A phenylalanine near the N-terminus of the target, a LuxR-family regulatory protein from Pseudomonas, sits at the centre of the site covered by a 70-residue minibinder. Every structure and binding effect described here is a computed best guess, and none has been measured.

Target: MLTPREFHALSLIARGCTDRDISALLCVSLSTSRKYREHLHTKLSLNKSAQLAIYYLEAFPIPDPTNKNQLTSTKLSDRELQIVQLFAQGLSDKEVARKLGISDLTVRKHRSNMQSKLATSNICGLLYEAVANGWLALPLGALAKTDNAADRATAAAVGQGQGRLLS

Starting binder: QEDEAKAKRNAEIKIDTLRSLLSAYRASPGNEERRRKIREYYEFVKSQFEQFVKKNGDEVKPFVDELLAQ

A model of the two together, with the target as the first chain:
């Protein structure tokens, strides 16, 4: 179980806050903010920053789904939607590239383009905004756990790399 | 001013976090352990926010009032 301070640090990480942002927002040293990030990875047994973001967002949904101003007219391409779903599963650029049969460079370009569109600097911020805009459906575990054929077909378009869902 | 912008961002993030906690609380009827933890998290973040507003006073109060009116 997370302490209140660990929870607050996790909420900042999930929003794409850098260690410098966390240092400023929690009034701690940069060294301490790095220790919070390392500690959360260890405590939750999640090795990737993307996994911390998804863990938070599955537990604490973004509020106000009915009048959300965060939805944009800008849409992600079908390829970008595939890529963001694989990032949500914790796949690296190289792992995404291998799974989709494209180059590492192409994946990195897609990620950079999405981050520019969403004004975020890292994978956590990208995933946060993808959920906020409805491009990424959560919880991933609940959908796979239901094992619904329609849900499975949707999830199959993006892959099932989390393992926690049906392993 | 840069310090004012950082203060507004700080306030916005804390209010957003409180809203997320309220949403999670409402979504957890019958789960008393989860509701207890959410109340604990809420009180902590609320305390941090109140201390922040007290220290930053008049510079952030109009912005905070605007956010809370939403």

That phenylalanine is target F7. Binder T17 and L21 meet it from helix 1, and Y41 and V45 from helix 2. Each variant is compared with the baseline, the best design so far, which is initially the starting binder.

The L22→R variant's predicted affinity is higher than the baseline's. Neither side chain at this helix 1 position makes a lasting target contact, so the interface does not explain the gain. The mutation is carried forward.

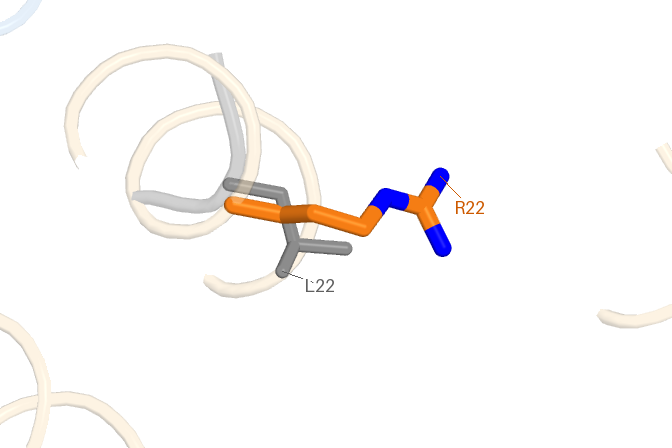
L22→R has no target residue near enough to draw; close-ups show old side chains in gray, new ones in orange and target residues in blue. Here and below, any dashes link polar atoms that lie close in one sampled model; some don't hold up in repeat predictions, and the text doesn't count them.

The Y41→F mutant should bind far less avidly than the baseline. The tyrosine lies against target L2, P4, F7 and F60 and hydrogen-bonds to the L2 backbone. Phenylalanine lacks only the hydroxyl, yet the binder can no longer be placed reliably, suggesting that this bond anchors it. Y41 stays.

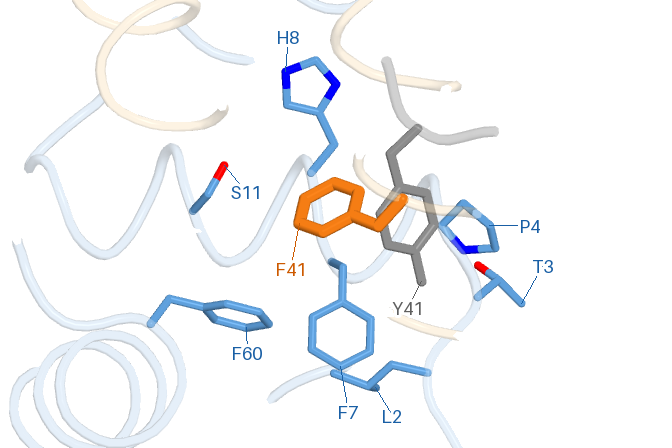
Y41→F beside target L2, P4, F7 and F60.

Taken alone, K14→R is predicted to bind about as tightly as the baseline. On helix 1, the lysine now only grazes target H8 and L25, while arginine hydrogen-bonds to the L25 backbone. That bond may merely replace one with water, and the mutation is not kept.

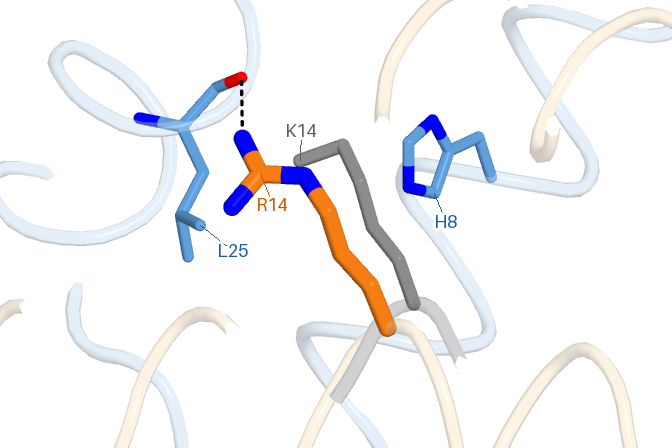
K14→R beside target H8 and L25.

Judged against the baseline, L21→S/Y41→H confers greatly diminished predicted binding. Both original side chains cover target F7 and F60, and without them no dependable binding mode emerges. Smaller, more polar residues probably suit this aromatic patch poorly, though the pair cannot tell us each one's share.

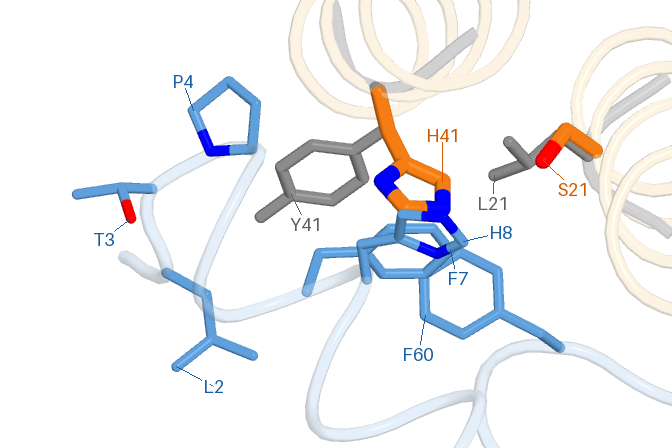
L21→S/Y41→H, overlaid on the earlier pose, with target L2, F7 and F60.

According to the structural model, R34→F sharply decreases binding. From helix 2, the arginine donates a hydrogen bond to the backbone of target A59. Phenylalanine cannot, which may be why the binder's placement becomes uncertain.

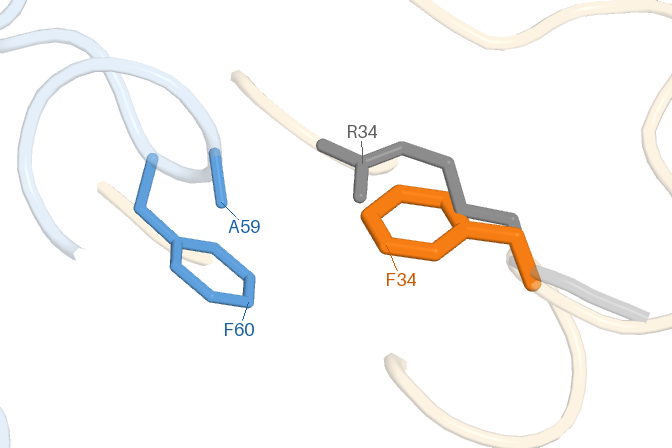
R34→F, overlaid on the earlier pose, with target A59 and F60.

The binder with N10→V/D16→W is expected to bind less avidly than the baseline. On helix 1, valine keeps the asparagine's contact with target L25. The aspartate only brushes target R15 and Y128, whereas tryptophan presses against both and adds S11 and Y56. However, the binder shifts, losing hydrogen bonds from its T17 to target R15 and from its K37 to the target L2 backbone. Local gains can apparently carry costs elsewhere.

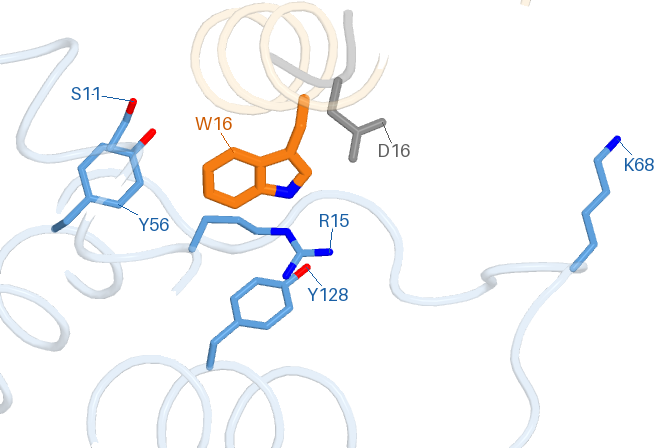
D16→W among target S11, R15, Y56 and Y128.

The I13→W variant's modelled affinity is lower than the baseline's. This helix 1 isoleucine rests on target R15. Tryptophan also reaches target C17, D21 and L25, and binder T17 gains a hydrogen bond to target S11. The added contacts do not explain the decline, although a shift in pose hints that the ring is hard to accommodate.

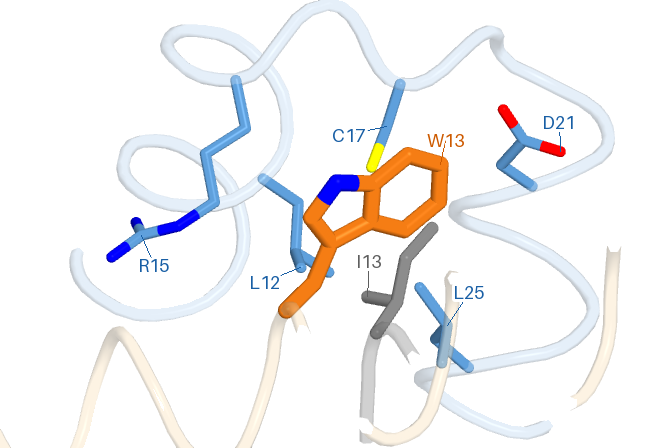
I13→W among target R15, C17, D21 and L25.

The Y41→H mutant is predicted to bind far less avidly than the baseline. The tyrosine's packing and its bond to target L2 give way to an uncertain pose, even with binder L21 intact. Histidine can donate a hydrogen bond, but probably lacks the reach and nonpolar surface needed here.

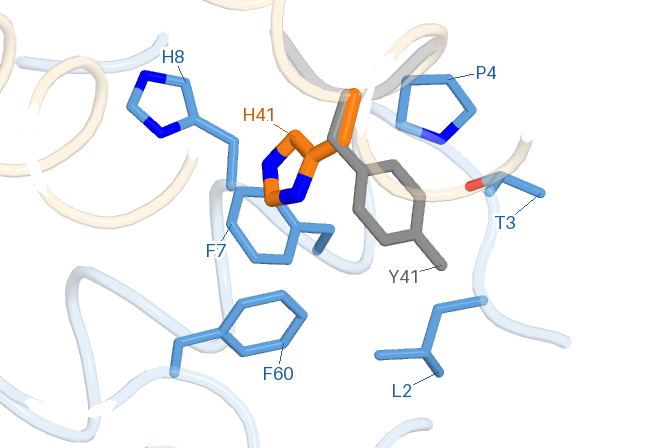
Y41→H, overlaid on the earlier pose, with target L2, P4, F7 and F60.

The K14→A/L21→Y variant may well bind much less tightly than the baseline, by the model's estimate. Alanine gives up the lysine's faint contacts, while tyrosine still meets target F7 and F60. The binder moves, bringing its I38 onto F60, but its T17 leaves F7, and target L2 loses both the bond from K37 and the packing from Y41. The larger ring may be wedging the surfaces apart, but its effect is not isolated.

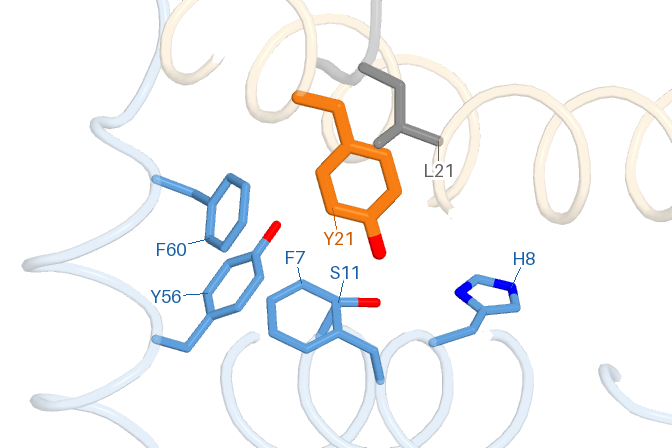
L21→Y beside target F7, Y56 and F60.

Relative to the baseline, E12→Y/L21→S/K37→H confers much weaker computed binding. On helix 1, tyrosine skims target K68, where glutamate had no stable partner, and serine hardly reaches the leucine's partners, target F7 and F60. On helix 2, histidine trades the lysine's bond to target L2 for contact with M1. Binder K14 settles onto target L25, while binder E40 leaves target P4. Uncovering the aromatic patch is one plausible cause.

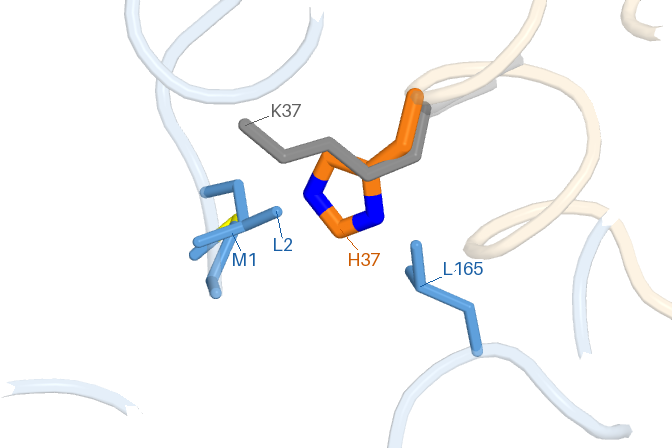
K37→H near target M1, L2 and L165.

In the model, L21→E greatly decreases binding and leaves no trustworthy pose. This single mutation isolates the leucine's role. A carboxylate is costly to bury, and target F7 and F60 presumably offer nothing to replace its lost water.

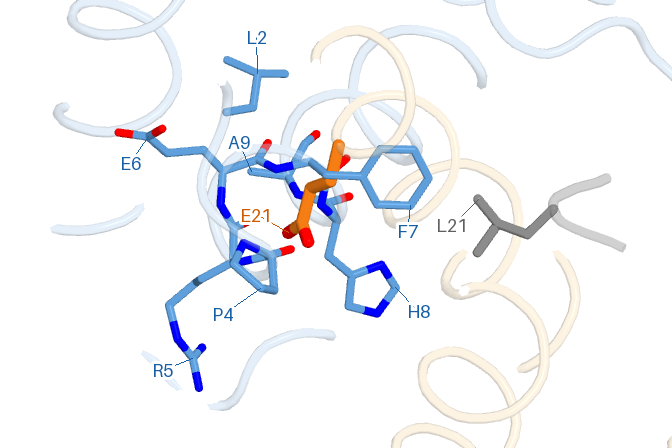
L21→E, overlaid on the earlier pose, with target residues including P4, F7 and H8.

The binder with I13→T/I38→V is expected to bind far less avidly than the baseline. Threonine still rests on target R15, and valine on helix 2 grazes target F60 as isoleucine does. The pose shifts and binder K37 loses its bond to target L2, but the contacts do not clearly explain so large a drop.

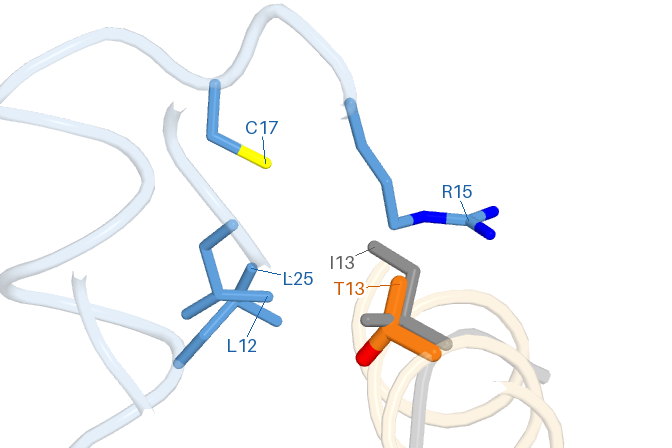
I13→T among target L12, R15, C17 and L25.

The I13→F/L21→F variant's predicted affinity is far lower than the baseline's. The original side chains fit against target R15 and the F7/F60 patch, respectively, whereas the variant has no reliable placement. Rigid rings may crowd either site.

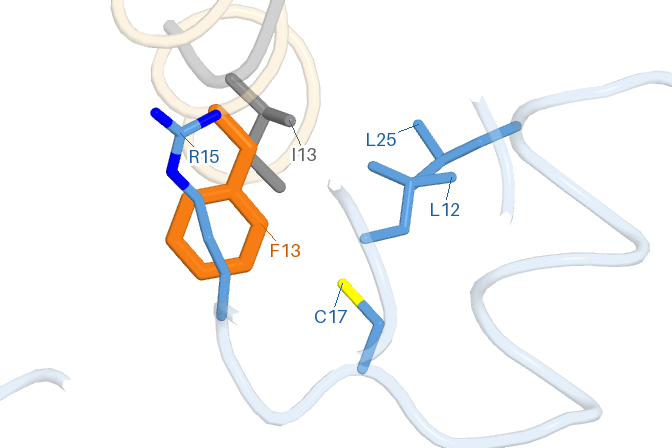
I13→F among target L12, R15, C17 and L25.

The E40→S/Y41→W mutant should, by prediction, bind much less avidly than the baseline. Tryptophan retains the tyrosine's partners and its bond to the target L2 backbone, but binder K37 loses its own bond there. Serine also gives up most of the glutamate's contact with target P4. Either mutation could be responsible, and the baseline still carries only L22→R.

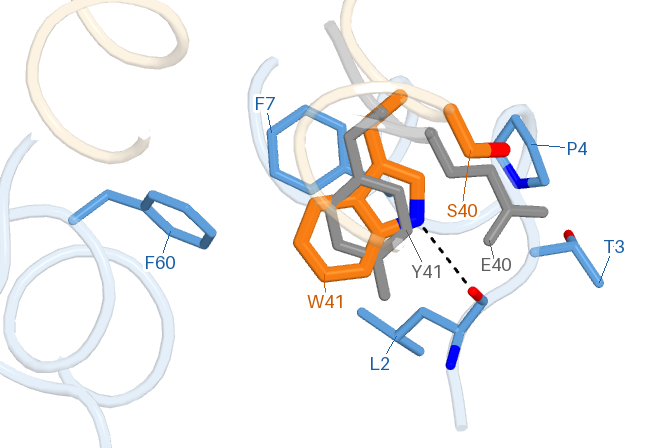
E40→S/Y41→W beside target L2, P4, F7 and F60.

The S23→L/K37→Q variant may well bind more tightly than the baseline, according to the model. On helix 1, serine scarcely reaches target P63, while leucine lies against both P61 and P63, whose rings offer nonpolar surface. Glutamine exchanges the lysine's bond to target L2 for contact with M1. As the pose shifts, binder D16 meets P63 and binder S20 hydrogen-bonds to the P61 backbone. Engaging this target loop plausibly outweighs the lost bond, and both mutations are carried forward.

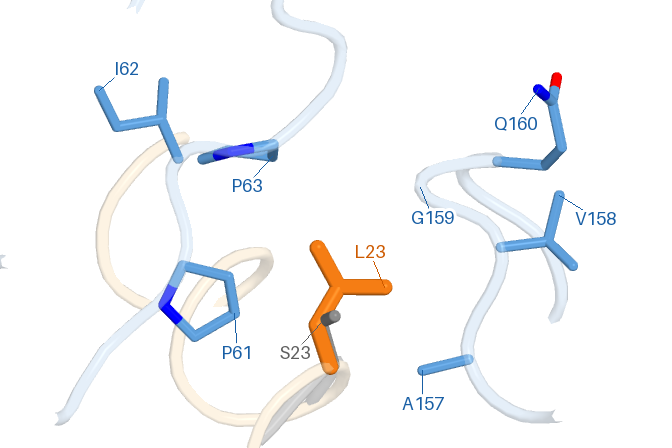
S23→L near target P61, I62 and P63, with the old binder overlaid on the new pose.

Judged against this new baseline, N10→L/K14→E/N56→Q confers improved predicted binding. Leucine keeps the asparagine's contact with target L25 and adds D21. The lysine, by now bonded to the L25 backbone, gives way to a glutamate that hydrogen-bonds to target H8 and lies against H8 and L25. Binder loop position 56 makes no lasting contact either way.

Nearby, binder K6 gains a salt bridge with target D21, and binder I13 moves from target L25 to R15 and C17. Hydrogen bonds from binder D16 to target Y128 and from binder T17 to target R15 disappear. Helix 1 seems to fit better overall, though no single mutation can take the credit. All three are kept.

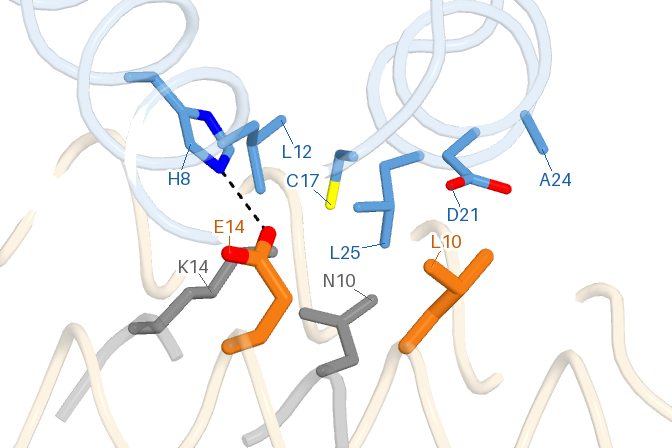
N10→L/K14→E beside target H8, D21 and L25.

The best design carries N10→L/K14→E/L22→R/S23→L/K37→Q/N56→Q. It has a confidently modelled interface and is predicted to bind far better than the starting binder.

Final binder: QEDEAKAKRLAEIEIDTLRSLRLAYRASPGNEERRRQIREYYEFVKSQFEQFVKKQGDEVKPFVDELLAQ

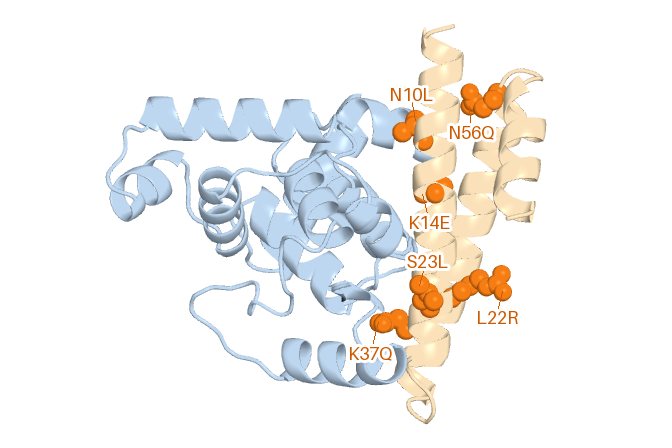
The final complex, with the target pale blue, the binder pale orange and the mutated side chains as orange spheres.

For this target, the predictions favor a core of binder L21 and Y41 over target F7 and F60. Position 21 suits a medium-sized aliphatic side chain, and position 41 a ring whose hydroxyl reaches the target L2 backbone. Binder R34 supplies a long hydrogen-bond donor to the backbone of target A59, while T17, F44 and V45 line the target's first helix.

Around that core, the favored combinations put leucine at binder position 23 against the target's loop prolines, leucine at 10 against target L25, and glutamate at 14 beside target H8, with glutamine acceptable at 37. The predictions argue against charge at 21, replacing Y41, and aromatic bulk at 13 or 34. Combinations with serine or a ring at 21, threonine at 13 or tryptophan at 16 also fare poorly, even when they add contacts.